Student: The target is a LuxR-family regulatory protein from Fodinibius, possibly just one domain of it.

Target sequence: MDREQKSSNQPSEKYTQALLKLSSREGEVLKLIIEDKTTSEIANDLHLSVRTIENHRYRICKKLNLRGRGALKRWIENVKSSTS

Starting antibody Fv: VH: DVQLQESGPSLVKPSQTLSLTCSVTGDSIDLFKWSWIRKFPGNRLEYMGFVHDNGGTGYNPSLKSRISITRDTSKNQYYLDLNSVTTEDTATYYCANNNGDYWGQGTLVTVSA VL: DIVLTQSPATLSVTPGNSVSLSCRASQSVLFFLHWYQQKSHESPRLLIKYALVPESGIPSRFSGSGSGTDFTLSINSVETEDFGMYFCQQDKSRPFTFGGGTKLEIK

A model of the two together, with the target as the first chain:
């Protein structure tokens, strides 16, 4: 009976798997969110409008199948909570 | 397959501007971030900065306002300009994609009077 | 700036033996820590990204571990082509920084 390897639950592997589903720009937005940048700070860093960053956040949620209020925030905290 | 190639002068005089070109083949530079890294004598690596696909940049503060990284998507090239060089800027200069998957072969630039 | 301290500075090993290389960050970089190999007269080669994830085409004898501030690159059964310099690099916070490197050499 084959045992499934569970090493894919590590935060870095979870992040890497998310990047496979995202565009390059969406991946960069996600990284800046993990770095605790606000939408306004991300917009300044990327030289884009706040509305454009909000659209990227929406697409990230759709592509990662994150439904409901606060789902992205919880996903981010899960990725960060096992690295301190 | 992605390939990067640095080009530019191998010798620059102090106080002049060091200008390098990175030519990219196998992928479009308007899709990713592209970086310059240098290696000093003694094996110390320094991340100099990057240019975004939309032209935005991020620079190492240690280079202050001496550095400029620009791009030309029609030529699929990006550029390094480093102003007011000194002998301490002697290094091997590499271009690389932001993920670090692909590096140019490096070009040694010597700054001497 | 986040300082990455690599140890040891030089590591001598007989081929076939296993080694571990250390990288310690002055503050947490989460998992935004990457390992590079650089052999003489070559450009750096990405080995491990995001602390744990091997780059495509990297031999399975290379593995990464750690998070936060303490990271390890492990080489199981070192081969002769593995000798050279190894650098860690963080991209959690600007400016992005490299460690000072570990030289892996034949014993």
């Amino acid at each position: 009976m084959d045992r499934e390897q569970k090493s894919s639950n590590q935060p870095s592997e979870k992040y890497t798997q998310a990047l496979l589903k995202l565009s390059s720009r969406e991946g960069e937005v996600l990284k800046l969110i993990i770095e605790d940048k606000t939408t306004s700070e991300i917009a300044n860093d990327l030289h884009l409008s706040v509305r454009t960053i909000e659209n990227h956040r929406y697409r990230i949620c759709k592509k990662l199948n994150l439904r409901g209020r606060g789902a992205l925030k919880r996903w981010i905290e899960n990725v960060k909570s096992s690295t301190s | 397959d992605v390939q990067l190639q640095e080009s530019g002068p191998s010798l620059v005089k102090p106080s002049q501007t060091l200008s390098l070109t990175c030519s990219v083949t196998g992928d479009s530079i308007d899709l990713f971030k592209w970086s310059w890294i240098r290696k000093f004598p003694g094996n110390r690596l320094e991340y100099m900065g990057f240019v975004h696909d939309n032209g935005g940049t991020g620079y190492n503060p240690s280079l202050k306002s001496r550095i400029s990284i620009t791009r030309d998507t029609s030529k699929n090239q990006y550029y390094l300009d480093l102003n007011s060089v000194t002998t301490e800027d002697t290094a091997t200069y590499y271009c690389a994609n932001n993920n670090g998957d692909y590096w140019g072969q490096g070009t040694l630039v010597t700054v001497s009077a | 700036d986040i300082v990455l301290t690599q140890s040891p500075a030089t590591l001598s090993v007989t081929p076939g033996n296993s080694v571990s290389l250390s990288c310690r960050a002055s503050q947490s970089v989460l998992f935004f820590l990457h390992w590079y190999q650089q052999k003489s007269h070559e450009s750096p080669r990405l080995l491990i990204k995001y602390a744990l994830v091997p780059e495509s085409g990297i031999p399975s004898r290379f593995s990464g571990s750690g998070s936060g501030t303490d990271f390890t690159l492990s080489i199981n059964s070192v081969e002769t082509e593995d000798f050279g310099m190894y650098f860690c690099q963080q991209d959690k916070s600007r400016p992005f920084t490299f460690g000072g490197g570990t030289k892996l050499e034949i014993k």

Tutor: All structures and binding effects here are a model's predictions, presumably reasonable guesses, and none is measured.

Student: Should H:N54G be considered a gain-of-binding variant?

Tutor: No, it is predicted to lose binding. H:Asn54 sits in CDR-H2 (H: and L: mark the heavy and light chains, each numbered sequentially; unprefixed residues are the target's). It hydrogen-bonds to the backbone of Leu46, whereas glycine only grazes Leu46 and His47. A new salt bridge between L:Arg94 and Asp45 apparently cannot compensate. The starting sequence remains the working design.

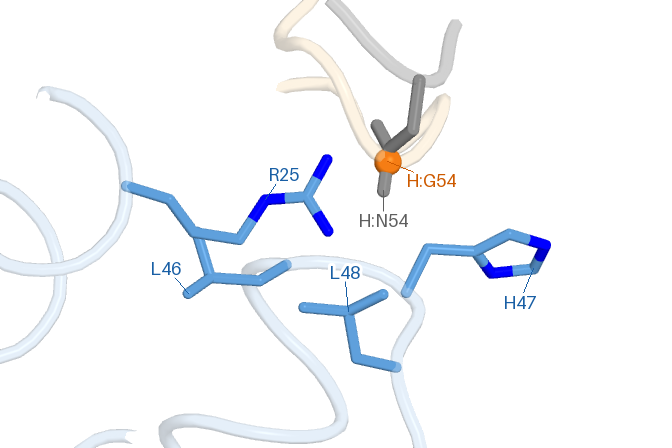
H:N54G near Arg25, Leu46, His47 and Leu48, with the old side chain gray, the new one orange and target residues blue. Here and below, any dashes link polar atoms that lie close in one sampled model; the text counts only contacts that most of the models share.

Student: Does L:L30A improve binding, or is it a liability?

Tutor: It's a large predicted liability. L:Leu30 in CDR-L1 rests against Thr83, near the target's C-terminus. With alanine, the model cannot place the antibody confidently, which suggests that a methyl group is too small here.

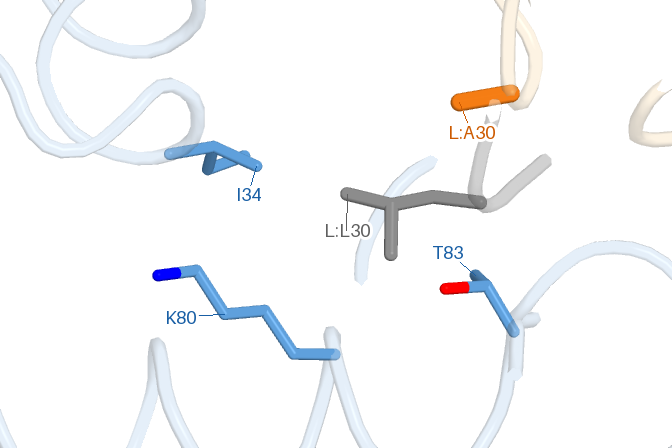
L:L30A with target Ile34, Lys80 and Thr83.

Student: So if I introduce H:N98I, does binding go down?

Tutor: No, predicted binding holds steady. Neither asparagine nor isoleucine at this CDR-H3 position keeps a consistent contact with the target. H:His52 loses its packing on Leu46 at no evident cost. The substitution is not kept.

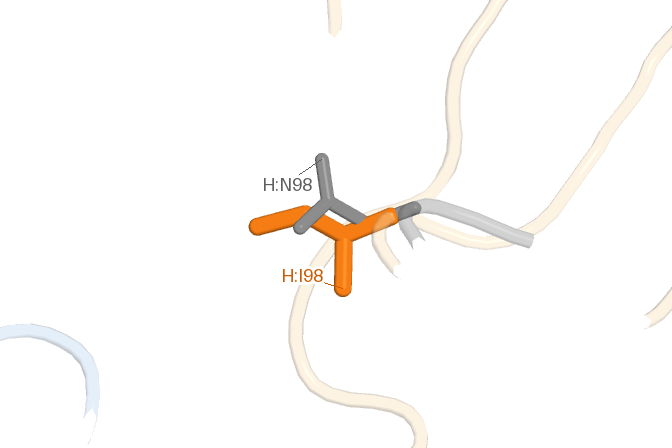
H:N98I, with no target residue close enough to draw.

Student: Would L:S28Q bind better or worse than the working design?

Tutor: About the same, by prediction, so it isn't adopted. This CDR-L1 position has no stable target contact before or after, so the longer polar side chain seems to find nothing useful.

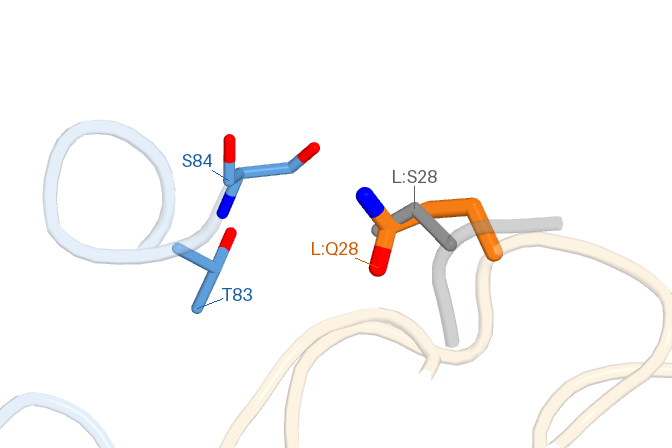
L:S28Q with target Thr83 and Ser84.

Student: Choose one label for L:F32R together with L:V53T: beneficial, detrimental, or neutral.

Tutor: Detrimental, and heavily so in the prediction. L:Phe32 in CDR-L1 packs against Tyr15, Lys31 and Ile34, while L:Val53 in CDR-L2 meets Thr16. The variant has no reliable pose. Replacing an aromatic ring with a positive charge beside Lys31 is a plausible cause, but the added hydroxyl of L:Thr53 could also matter, and this trial cannot separate them.

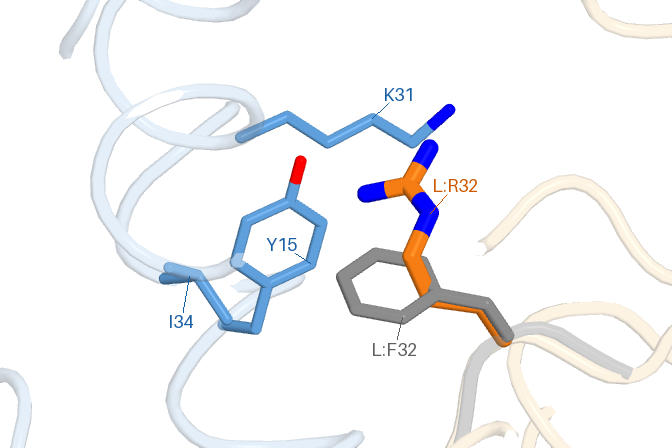
L:F32R laid onto the earlier pose, with target Tyr15, Lys31 and Ile34.

Student: Does L:S28D with L:Y50N count as a gain-of-binding variant?

Tutor: No, the predicted effect is neutral. L:Asp28 makes no lasting contact, like the serine before it. In CDR-L2, L:Tyr50 packs on Tyr15 and Leu19 and has a backbone hydrogen bond with Ser12. Asparagine gives up Leu19, retains the other two and hydrogen-bonds to Thr16, perhaps an even trade. Neither substitution is kept.

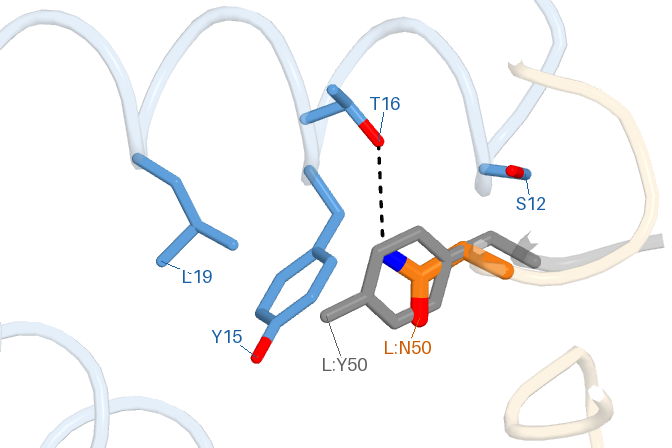
L:Y50N with target Ser12, Tyr15, Thr16 and Leu19.

Student: Is L:F31D an improvement or a liability?

Tutor: A severe liability, the model predicts. L:Phe31 in CDR-L1 lies against Pro11, Ser12, Tyr15 and Val79, spanning parts of the target far apart in sequence. With aspartate, no dependable pose emerges. A short, charged side chain probably suits this largely nonpolar patch poorly.

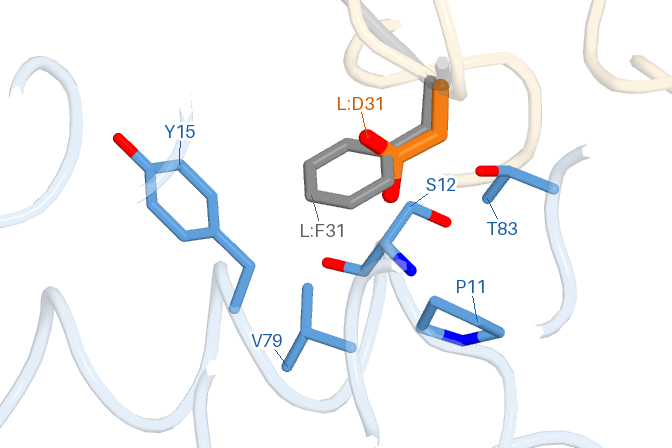
L:F31D laid onto the earlier pose, with target Pro11, Ser12, Tyr15, Val79 and Thr83.

Student: And if I introduce L:F31H, does binding go down?

Tutor: Yes, predicted binding drops sharply, again without a confident pose. Histidine offers the same patch a ring, but a smaller, more polar one. Together, the two replacements suggest that phenylalanine's broad hydrophobic surface is what matters. L:Phe31 stays.

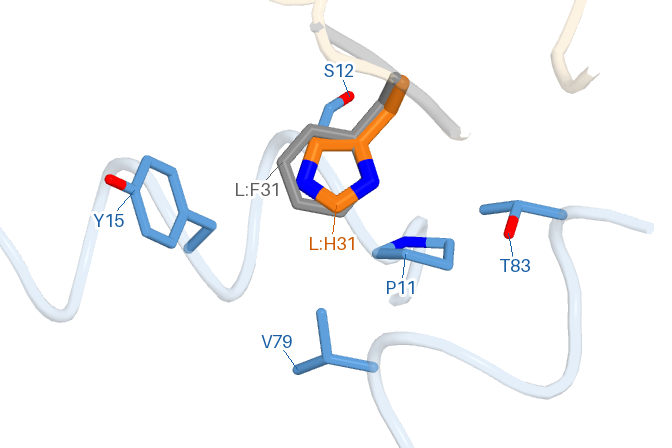
L:F31H laid onto the earlier pose, with target Pro11, Ser12, Tyr15, Val79 and Thr83.

Student: Would H:N98I plus L:F96Y bind better or worse than the working design?

Tutor: Better, by prediction, and both enter the working design. H:Ile98 still has no steady contact. In CDR-L3, L:Phe96 only brushes Lys31, while tyrosine lightly touches Glu28, Lys31 and Glu35, charged neighbors that may welcome its hydroxyl. Elsewhere, H:Asp30 gains a hydrogen bond to the Ser24 backbone, and L:Arg94 pairs with Asp45. Since H:N98I alone is neutral, the tyrosine is the likelier contributor, though it may need the isoleucine.

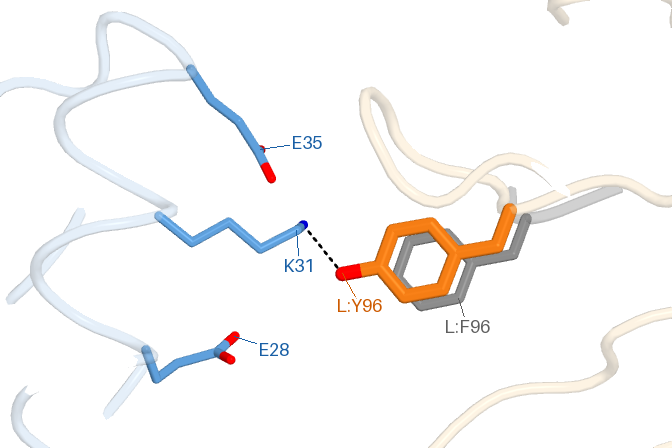
L:F96Y with target Glu28, Lys31 and Glu35.

Student: Which label fits L:L30N: beneficial, detrimental, or neutral?

Tutor: Strongly detrimental in the model, so it is rejected. L:Leu30 now packs on Lys80 and Thr83, and asparagine leaves the pose uncertain. It is near leucine's size but polar, so alongside the alanine result, this points to a need for both bulk and hydrophobicity.

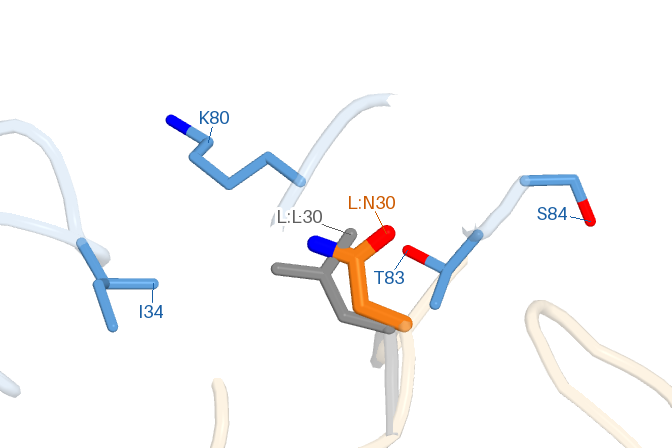
L:L30N laid onto the earlier pose, with target Ile34, Lys80, Thr83 and Ser84.

Student: Should H:G56L be considered a gain-of-binding variant?

Tutor: No, it is expected to lose binding. H:Gly56 in CDR-H2 just skims Asp45 and His47. Leucine packs on Leu46 and His47, and H:Phe32 gains contact with Ser24. However, H:His52 loses Leu46, L:Leu30 loses Thr83, and H:Asp30 loses its bond to Ser24. The added bulk may shift the whole antibody, so glycine stays.

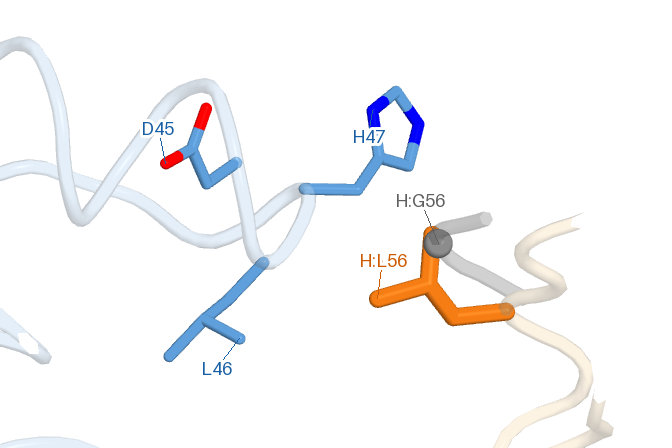
H:G56L with target Asp45, Leu46 and His47.

Student: Does H:H52Y improve binding, or is it a liability?

Tutor: It improves predicted binding and joins the working design. H:His52 in CDR-H2 packs on Leu46. Tyrosine keeps that contact and also reaches Glu28, packing and hydrogen-bonding there. A larger ring tipped with a hydroxyl plausibly suits a spot between a leucine and a carboxylate, even though L:Leu30 slips off Thr83.

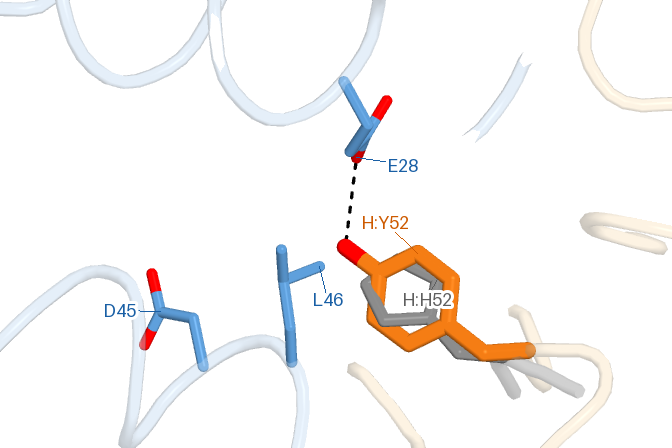
H:H52Y with target Glu28, Asp45 and Leu46.

Student: If I introduce L:K92L, does binding go down?

Tutor: No, predicted binding goes up, and the leucine is carried forward. L:Lys92 in CDR-L3 scarcely reaches Glu35, whereas leucine packs against Lys31. It may benefit from covering that lysine's hydrocarbon stem while removing a nearby positive charge. H:Tyr52 stops packing on Glu28, so that contact seems dispensable.

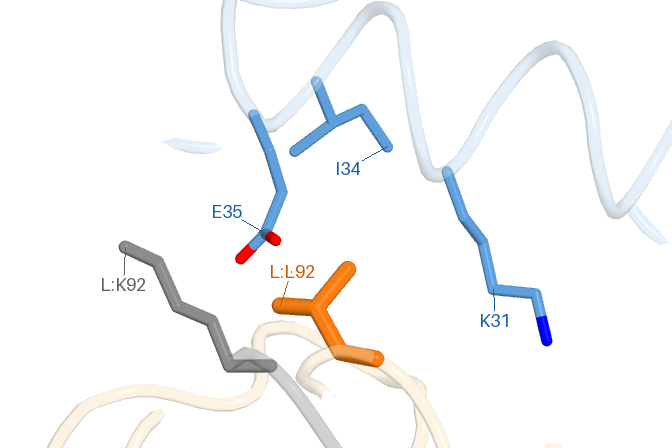
L:K92L with target Lys31, Ile34 and Glu35.

Student: Would L:D91Y bind better or worse than the working design?

Tutor: Worse, according to the prediction. L:Asp91 in CDR-L3 holds Lys31 through both a backbone hydrogen bond and a salt bridge. Tyrosine preserves the hydrogen bond but cannot pair charges, which likely explains the loss. Aspartate stays.

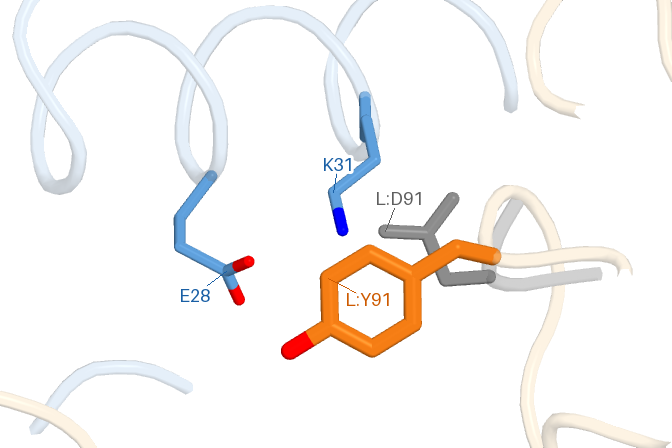
L:D91Y with target Glu28 and Lys31.

Student: Choose one label for H:Y52K: beneficial, detrimental, or neutral.

Tutor: Detrimental, as modelled, so tyrosine stays. H:Tyr52 packs on Leu46, while lysine makes only glancing contact with Asp45 and Leu46. H:Asn54 also loses a hydrogen bond to the His47 backbone. Despite the nearby acids, this position appears to value a ring against Leu46 over a positive charge.

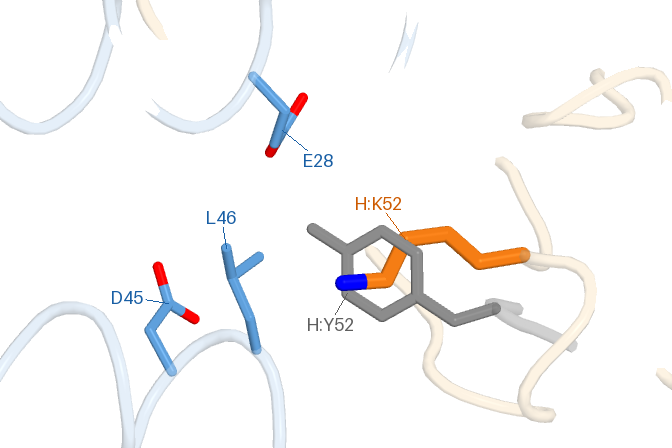
H:Y52K with target Glu28, Asp45 and Leu46.

Student: Should H:G56T with L:L30N be considered a gain-of-binding variant?

Tutor: No, it suffers a large predicted loss and is discarded. H:Gly56 grazes His47, and threonine adds only a faint touch on Asp45. L:Leu30 packs on Ile34, Val79 and Lys80, but asparagine swaps these for packing and a hydrogen bond with Thr83.

Other contacts shuffle. H:Lys33 stops packing on Glu28, H:Asn54 loses its His47 bond, and L:Phe31 trades Thr16 for Pro11, while L:Phe32 gains Tyr15 and H:Asp30 bonds to Ser24. L:L30N is already very costly alone in an earlier design, so it is the main suspect, but the threonine's share is unknown.

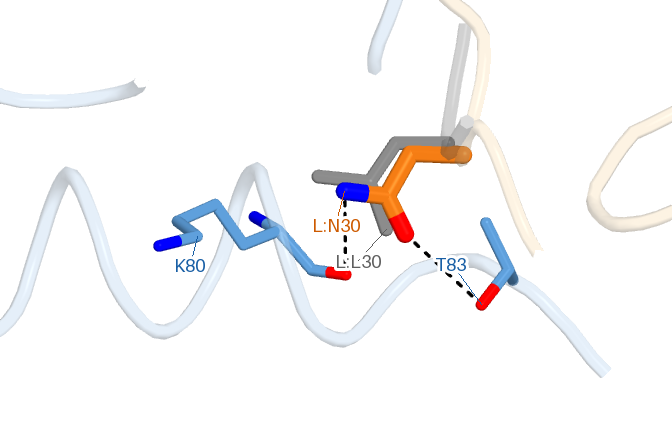
L:L30N with target Lys80 and Thr83, the old binder laid onto the new pose.

Student: Which design comes out best overall?

Tutor: The one carrying H:H52Y, H:N98I, L:K92L and L:F96Y. It is predicted to bind far better than the start, with a confidently modelled interface.

Final sequences: VH: DVQLQESGPSLVKPSQTLSLTCSVTGDSIDLFKWSWIRKFPGNRLEYMGFVYDNGGTGYNPSLKSRISITRDTSKNQYYLDLNSVTTEDTATYYCANINGDYWGQGTLVTVSA VL: DIVLTQSPATLSVTPGNSVSLSCRASQSVLFFLHWYQQKSHESPRLLIKYALVPESGIPSRFSGSGSGTDFTLSINSVETEDFGMYFCQQDLSRPYTFGGGTKLEIK

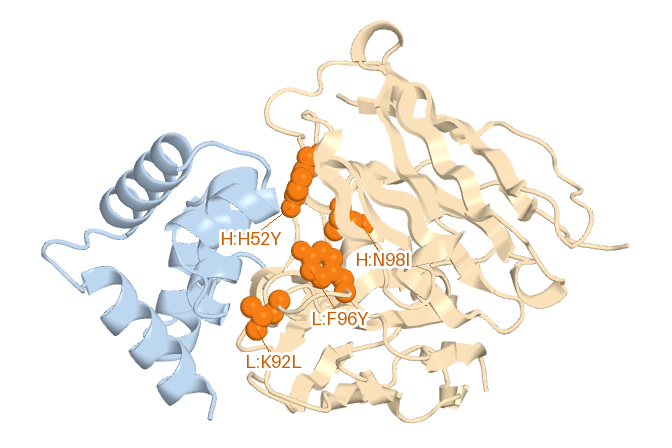
The final complex, with the target pale blue, the binder pale orange and side chains that differ from the start as orange spheres.

Student: So what does this target want from a binder?

Tutor: The predictions favor a hydrophobic CDR-L1 against its helices: L:Leu30 on Ile34, Val79 and Lys80, and L:Phe31 on Ser12, Tyr15, Thr16, Val79 and Thr83. L:Phe32 on Leu19, Lys31 and Ile34 probably belongs with them, though its evidence comes from a double substitution.

Around Lys31, they favor a negative charge at L:91 and a nonpolar side chain at L:92, with tyrosine at L:96 a likely help. Near Leu46 and His47, they favor tyrosine at H:52, asparagine at H:54 to bond with the backbone, and glycine at H:56. The final model also pairs H:Lys33 with Glu28, and L:Arg94 with Glu28 and Asp45, although no trial changes either residue. L:28, L:50 and H:98 appear more tolerant.

They argue against small or polar replacements at L:30 and L:31, losing the charge at L:91, lysine at H:52 and extra bulk at H:56, where even added contacts come with weaker predicted binding.